The binder, a helical minibinder of 92 residues, covered a surface of ubiquitin carboxyl-terminal hydrolase 16 formed by a short helix, the loops on either side of it and the edge of a strand, with a charged patch near the target's N terminus to one side. All structures were computed, and every effect on binding was read from those models, not measured.

Target sequence: GSHMPVCRHIRKGLEQGNLKKALVNVEWNICQDCKTDNKVKDKAEEETEEKPSVWLCLKCGHQGCGRNSQEQHALKHYLTPRSEPHCLVLSLDNWSVWCYVCDNEVQYCSSNQLGQVVDYVRKQAS

Starting binder: NRGERRLAFIREVIRRFEEDVAHLRELLEEGLASEEAYERYRDEFREAQAFFREVVRNLTDEEYQEVLRRMYRILRAYYEILDEAEERRAAQ

Predicted structure:
């Protein structure tokens, strides 16, 4: 059935204006913290070909590697405590939305605002 | 041994945060939690996170994953408490 809980963090975890500004001329599908930290730190990792997933923070536009990577920069971004959580992340691989506070996927068909933002991001990344 | 002492210190700080969140939930349930309490705990968590960022470079992968997992649990509980506090205020 359709017993997915409704995420109550869409207002708090989504900031459309900040997101749109952050996405102007952004380099897509790159973990921003790995790029900043990896100044030729390990050439061997570039050769492995297994690319970690990249997740976009819907509050501010940060792109971080997912939990299938050692660094988990998307999670670390969320783990910085704030008055409103940066808890909603969008997968740039399959466009699913995750909420770290709910520890669960968010069905964006339940929110017109979220659905519109996901659609916007997909168009900008294509 | 110095590495062992550093890890023990990190684990002790994490344990204190786990207890702090449990205490904050008790205050919420008793109607005794205040906005100042929520802000104090947030600031303490932020300070600890800045400290952990400097020291995690010396942890093994397993130790690093333990820290991330426990902090994830702590922060979820904290934000869930904030959600419930907002709901209780709205219901007044």
């Amino acid at each position: 059935g359709s017993h997915m809980p409704v995420c109550r963090h869409i207002r708090k975890g989504l900031e459309q204006g900040n997101l749109k500004k952050a996405l102007v001329n952004v380099e897509w599908n790159i973990c921003q913290d790995c790029k900043t930290d990896n100044k030729v730190k390990d050439k061997a990792e570039e050769e492995t070909e297994e690319k970690p997933s990249v997740w976009l923070c819907l509050k501010c536009g940060h792109q971080g590697c997912g939990r299938n990577s050692q660094e988990q920069h998307a999670l670390k971004h969320y783990l910085t405590p704030r008055s409103e959580p940066h808890c909603l992340v969008l997968s740039l691989d399959n466009w699913s939305v995750w909420c770290y506070v709910c520890d669960n996927e968010v069905q964006y068909c339940s929110s017109n605002q979220l659905g519109q933002v996901v659609d916007y991001v997909r168009k900008q990344a294509s | 041994n110095r590495g062992e002492r550093r890890l023990a210190f990190i684990r002790e700080v994490i344990r204190r945060f786990e207890e702090d969140v449990a205490h904050l939930r008790e205050l919420l349930e008793e109607g005794l939690a205040s906005e100042e309490a929520y802000e104090r705990y947030r600031d303490e968590f932020r300070e600890a996170q800045a400290f952990f960022r400097e020291v995690v470079r010396n942890l093994t992968d397993e130790e690093y994953q333990e820290v991330l997992r426990r902090m994830y649990r702590i922060l979820r509980a904290y934000y869930e408490i904030l959600d419930e506090a907002e709901e209780r205020r709205a219901a007044q």

In the starting model, binder helix 3 ran along this surface, while helix 2 lay against target Leu79, Pro81 and Arg82. Each mutant was built on and compared with the baseline, the best design up to that point.

The mutant Tyr64→Arg + Tyr72→Ile scored far below the baseline. Both sites lay on helix 3. Binder Tyr64 had hydrogen-bonded to the backbone of target Glu71, while binder Tyr72 had packed against target Leu75, Tyr78 and Tyr100 and hydrogen-bonded to Arg67, Asp103 and the Tyr100 backbone. The mutant could not be docked reliably, and the damage could not be assigned to either edit alone.

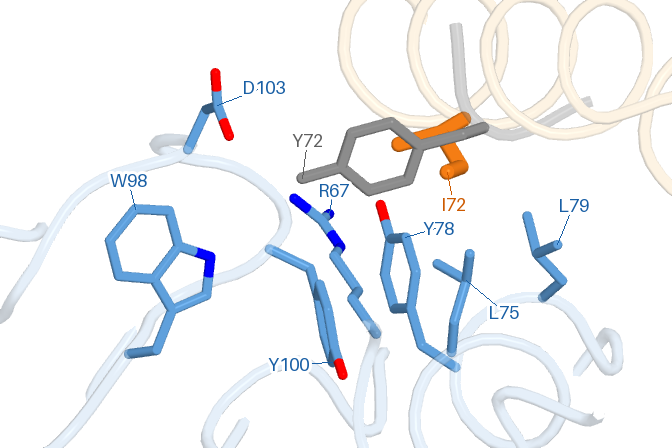
Tyr72→Ile beside target Arg67, Leu75, Tyr78, Tyr100 and Asp103, with the old side chain gray, the new one orange and target residues blue. Throughout, dashed lines are the polar contacts of just the one model drawn; the text counts only contacts that most of the models share.

Arg76→Asp was predicted to impair binding severely. The arginine, on helix 3, had hydrogen-bonded to the backbone of target Val101 and rested against Asp103. No dependable complex emerged, plausibly because a short carboxylate cannot donate that bond and would repel the nearby acid.

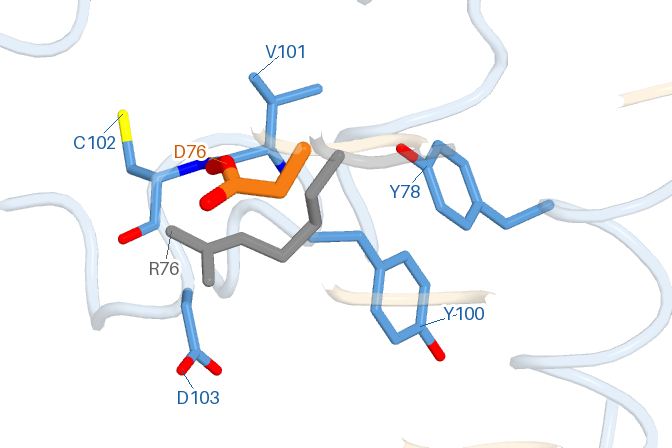
Arg76→Asp with target Val101, Cys102 and Asp103.

For Glu80→Arg, the predicted effect was strongly negative. The glutamate, one turn further along, had only grazed target Val101, whereas arginine hydrogen-bonded to the backbone of Val101 and Cys102. However, the binder shifted, and its Arg46 and Arg76 lost their bonds to the target backbone. The new contacts apparently came at the expense of the existing fit.

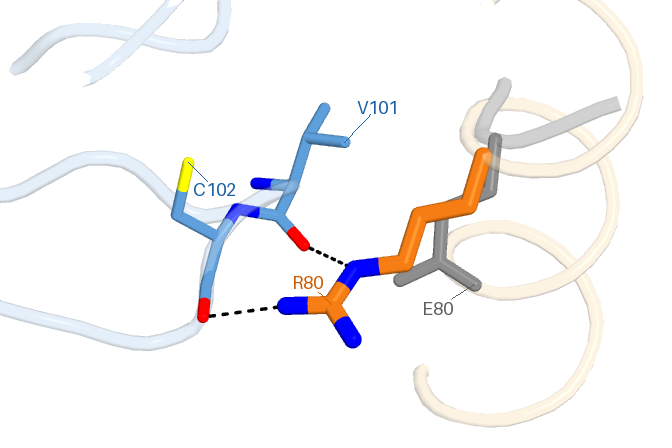
Glu80→Arg with target Val101 and Cys102.

Tyr79→Met also scored far below the baseline. This helix 3 tyrosine had packed among target Tyr78, Pro85 and Val101 and hydrogen-bonded to the Arg82 backbone. With methionine the binder's placement was uncertain, suggesting that a slim, flexible chain could not replace the broad ring.

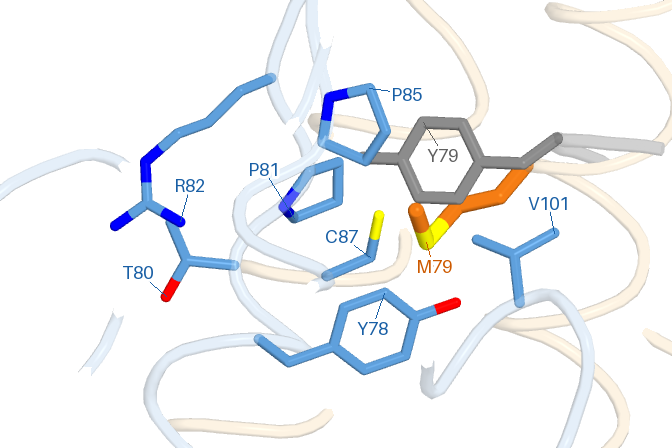
Tyr79→Met, overlaid on the earlier design's pose, with target Tyr78, Arg82, Pro85 and Val101.

Tyr64→Leu was predicted to impair binding. Leucine could not keep the hydrogen bond to the target Glu71 backbone and merely brushed Lys76. Nearby, binder Asp61 and Gln65 lost their bonds to target Gln70 and Gln72, and Asp61 came close to the like-charged Glu71. This polar edge of the interface seemed to have loosened.

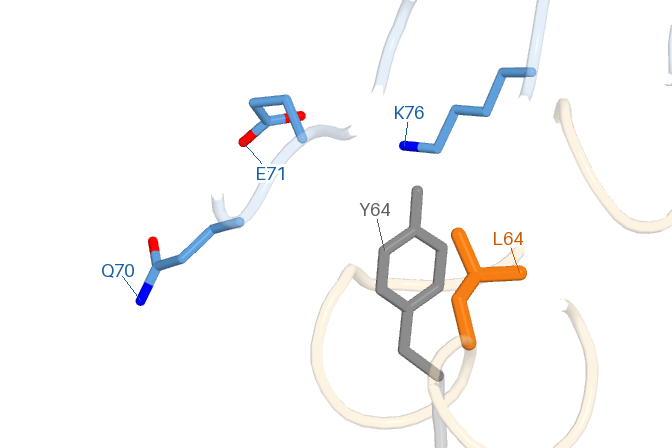
Tyr64→Leu with target Gln70, Glu71 and Lys76.

Leu75→Phe scored above the baseline. The leucine, on binder helix 3, had touched target Tyr78, Leu79 and Pro81, while phenylalanine packed only on Leu79. Helix 2, however, gained contacts, with binder Phe52, Arg53 and Val56 meeting target Leu79, Pro81 and Lys76, respectively. The larger ring may have seated both helices better around Leu79, offsetting lost hydrogen bonds from binder Arg46 and Asp61. The edit was carried forward.

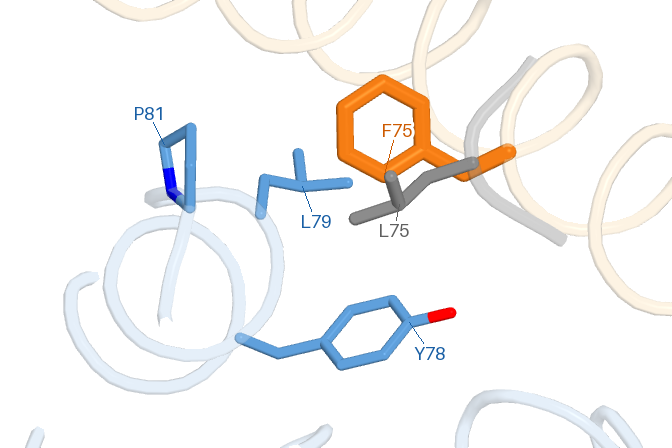
Leu75→Phe with target Tyr78, Leu79 and Pro81.

Arg76→His left predicted binding about the same. Histidine gave up the salt bridge that arginine now made with target Asp103, but kept the bond to the Val101 backbone and packed against Cys102. A positive charge thus appeared dispensable here. The baseline kept arginine.

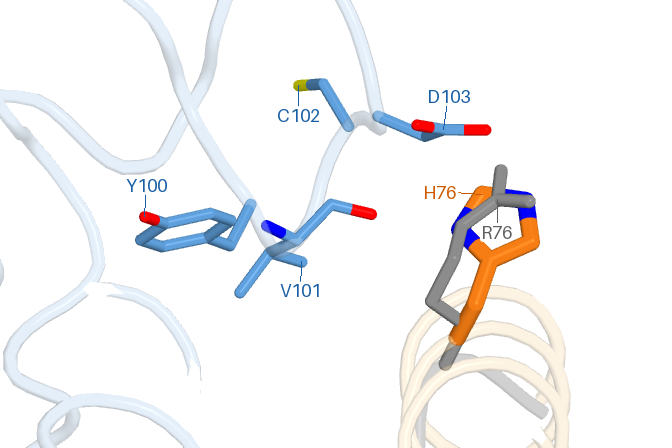
Arg76→His with target Val101, Cys102 and Asp103.

Tyr72→Leu had a large negative predicted effect. The tyrosine had packed against target Leu75 and Tyr78 while bonding to Asp103 and the Tyr100 backbone. Leucine offers neither the flat ring nor the hydroxyl, which may be why no convincing binding mode was found.

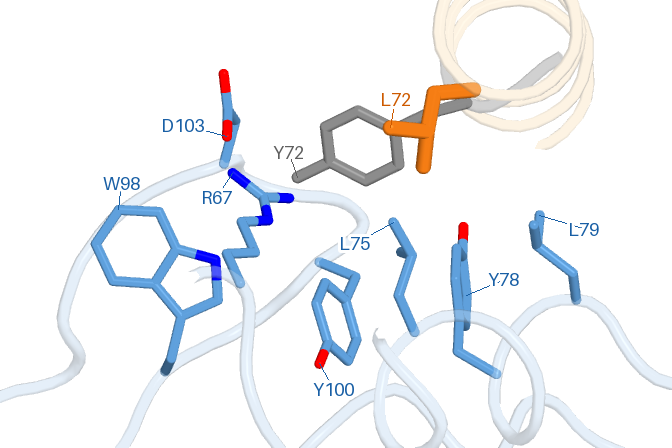
Tyr72→Leu with target Leu75, Tyr78, Tyr100 and Asp103.

Asp61→Thr + Tyr64→Asn scored level with the baseline and was not retained. At the start of helix 3, threonine hydrogen-bonded to the backbone of target Gln70, a residue the aspartate had scarcely reached. Asparagine made no lasting contact in place of the tyrosine's with target Glu71 and Lys76. The binder shifted, and gains and losses seemed to cancel, so Tyr64 was replaceable in at least this combination.

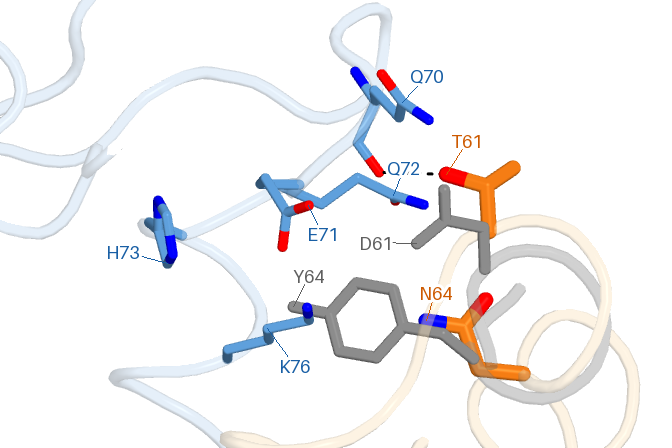
Asp61→Thr + Tyr64→Asn with target Gln70, Glu71 and Lys76.

The predicted effect of Val56→Ile + Asp61→Glu was negative. Isoleucine, on helix 2, lay against target Lys76 as valine had, and the longer glutamate packed on target Gln70. These contacts did not explain the decline.

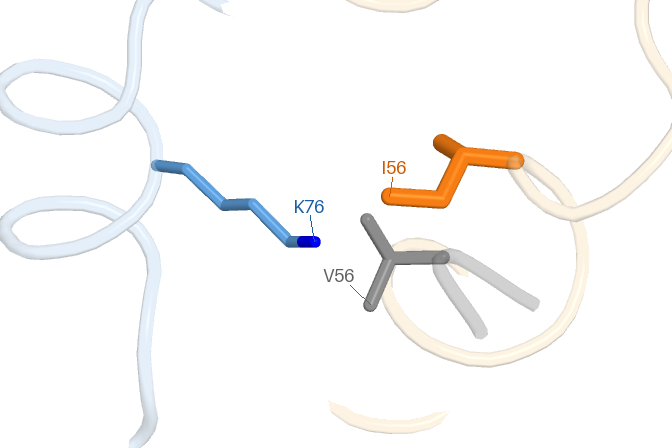
Val56→Ile with target Lys76.

Tyr79→Phe was predicted to impair binding sharply. Phenylalanine packed on target Tyr78, Pro85 and Val101 just as tyrosine did, and the tyrosine showed no hydrogen bond in this baseline. Binder Val56 and Leu68 lost their contacts with target Lys76 and Leu75, but the local contacts gave no clear reason for so large a drop.

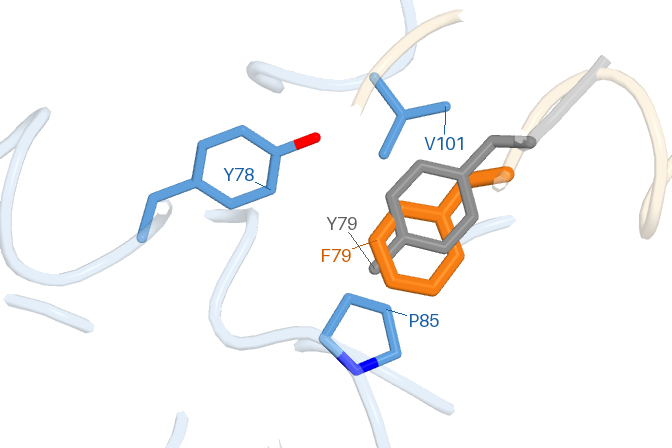
Tyr79→Phe with target Tyr78, Pro85 and Val101.

Glu87→Trp scored well below the baseline, by a wide margin. Near the end of helix 3, the glutamate had formed a salt bridge with target Arg8, which the bulky, neutral indole hardly touched. Binder Asp83 and Glu86 gained bridges to target Lys12, but these apparently did not compensate.

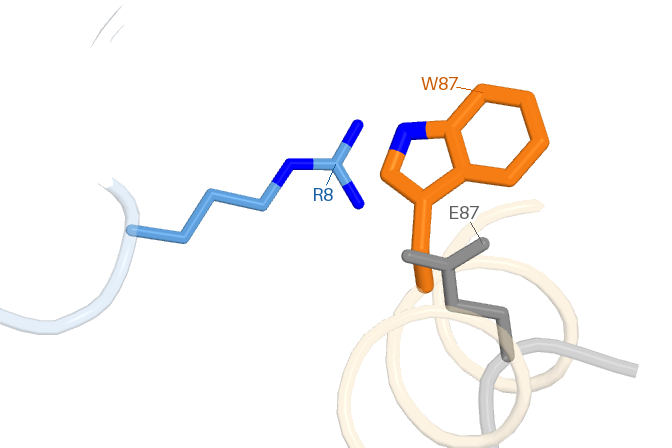
Glu87→Trp with target Arg8.

Val56→Glu + Arg76→Gln was predicted to improve binding. Glutamate turned a nonpolar contact with target Lys76 into a salt bridge. Glutamine lost the bridge to target Asp103 but preserved the bond to the Val101 backbone. Helix 2 also traded contacts, with binder Arg42 settling against target Pro81, Arg82 and Ser83. Both edits entered the baseline, their separate contributions unresolved.

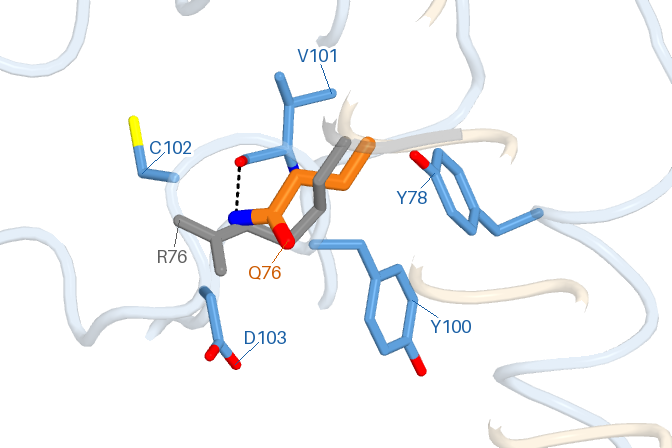
Arg76→Gln with target Val101, Cys102 and Asp103.

With Tyr72→Phe, the predicted effect was strongly negative. The ring still packed against target Leu75, Tyr78, Tyr100 and Asp103, but the hydrogen bonds to Asp103 and the Tyr100 backbone were gone. Because only the hydroxyl had been removed, this implied that the site needed a polar tip as well as packing, consistent with the leucine and isoleucine mutants.

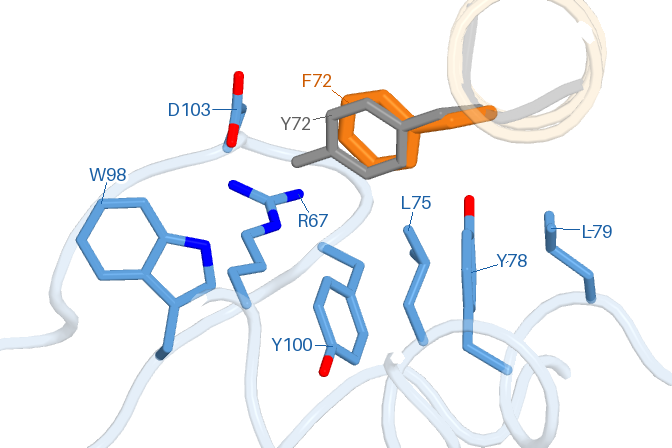
Tyr72→Phe with target Leu75, Tyr78, Tyr100 and Asp103.

Tyr79→Trp scored above the baseline and was adopted. Tryptophan packed on target Pro85 and Val101, without the tyrosine's contact with Tyr78 or its bond to the Arg82 backbone. The binder repositioned, its Arg42 left the target, and helix 1 joined the interface. Binder Arg5 and Arg6 formed salt bridges with target Asp37 and Glu71, and binder Phe9 packed on Lys76. Since the smaller methionine and phenylalanine had both fared poorly, ring size may have mattered more here than hydrogen bonding.

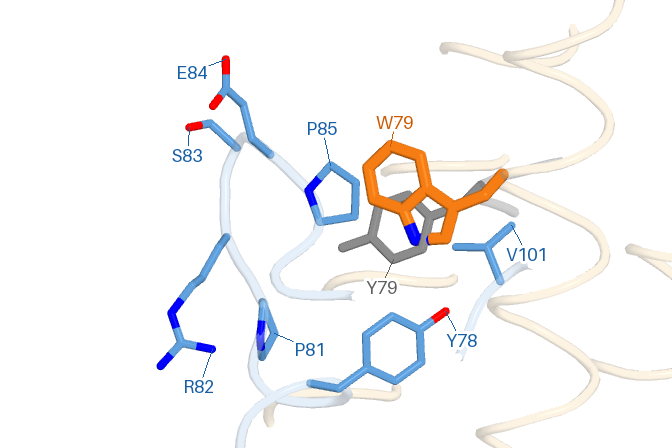
Tyr79→Trp with target Tyr78, Arg82, Pro85 and Val101.

The predicted effect of Glu87→Asp was neutral, and glutamate stayed. The shorter acid maintained the salt bridge to target Arg8, which binder Glu86 now also reached, although binder Gln76 lost its bond to Val101. Set beside the tryptophan mutant, this suggested that charge counted for more than length.

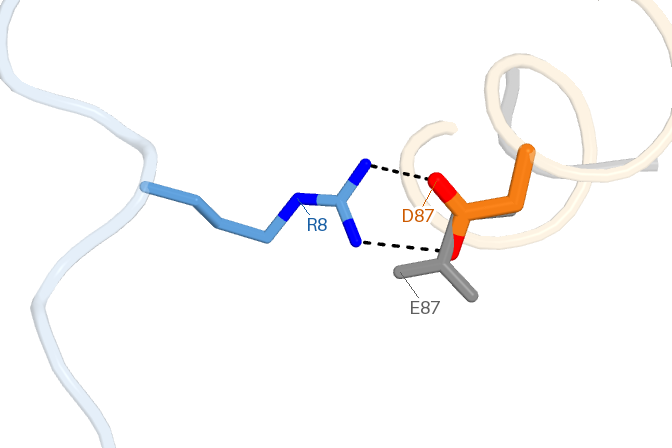
Glu87→Asp with target Arg8.

Asp61→Pro was predicted to impair binding greatly. The aspartate had packed on target Gln70, with which proline made only glancing contact. The helix 1 contacts of binder Arg5, Arg6 and Phe9 disappeared, while some helix 2 contacts returned. The rigid proline may have altered the start of helix 3 enough to disfavor the new arrangement.

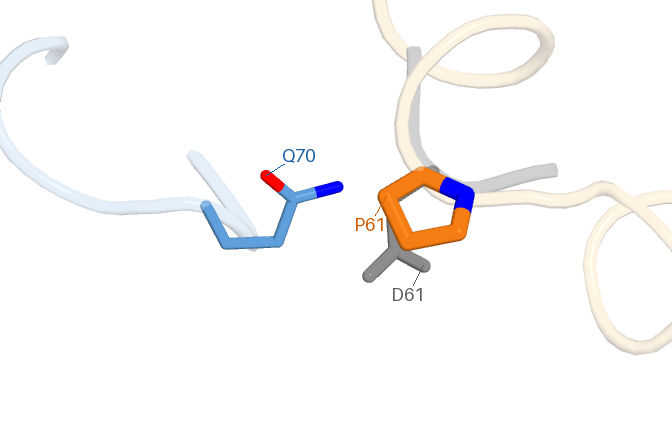
Asp61→Pro with target Gln70.

The reversion Gln76→Arg scored about the same as the baseline, which kept glutamine. Arginine held the bond to the target Val101 backbone and restored the salt bridge with Asp103, with no net predicted benefit. This hinted that the earlier paired gain owed more to Glu56, although the pose had changed since and Glu56 no longer bridged to target Lys76.

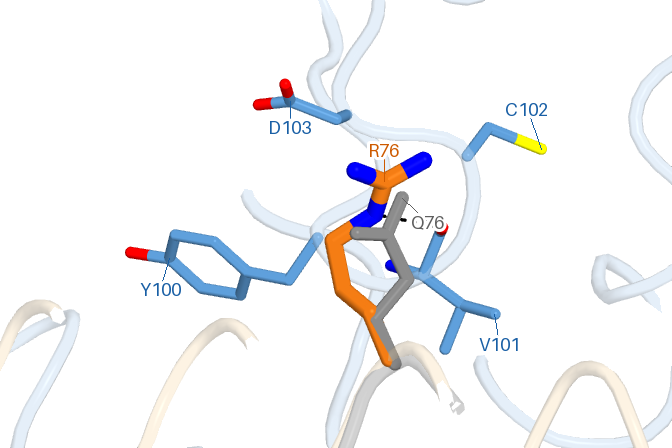
Gln76→Arg with target Val101, Cys102 and Asp103.

The best design carried Val56→Glu + Leu75→Phe + Arg76→Gln + Tyr79→Trp. It scored far above the starting binder, with a confidently predicted interface made by helices 1 and 3.

Final binder: NRGERRLAFIREVIRRFEEDVAHLRELLEEGLASEEAYERYRDEFREAQAFFREVERNLTDEEYQEVLRRMYRIFQAYWEILDEAEERRAAQ

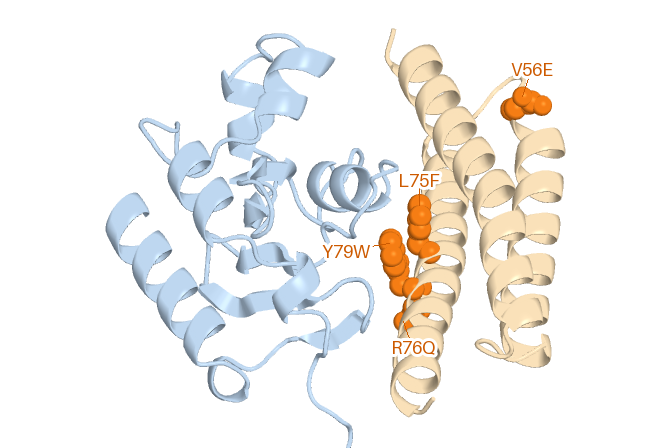
The final complex, with the target pale blue, the binder pale orange and the side chains that differ from the start as orange spheres.

Taken together, the predictions favored an aromatic core on binder helix 3: tyrosine at 72, with its hydroxyl bonded to target Tyr100 and Asp103; phenylalanine at 75, against target Tyr78 and Leu79; and tryptophan at 79, over target Pro85 and Val101. Binder position 76 suited a hydrogen-bond donor able to reach the Val101 backbone, whether glutamine, arginine or histidine. Acids at 83, 86 and 87 complemented target Arg8 and Lys12, with either acid serving at 87. The final model also placed helix 1 arginines against target Asp37 and Glu71 and binder Phe9 against Leu79, though these positions were never varied. The predictions disfavored losing the hydroxyl at 72, a side chain smaller than tyrosine at 79, aspartate at 76, arginine at 80, tryptophan at 87, leucine at 64 and proline at 61.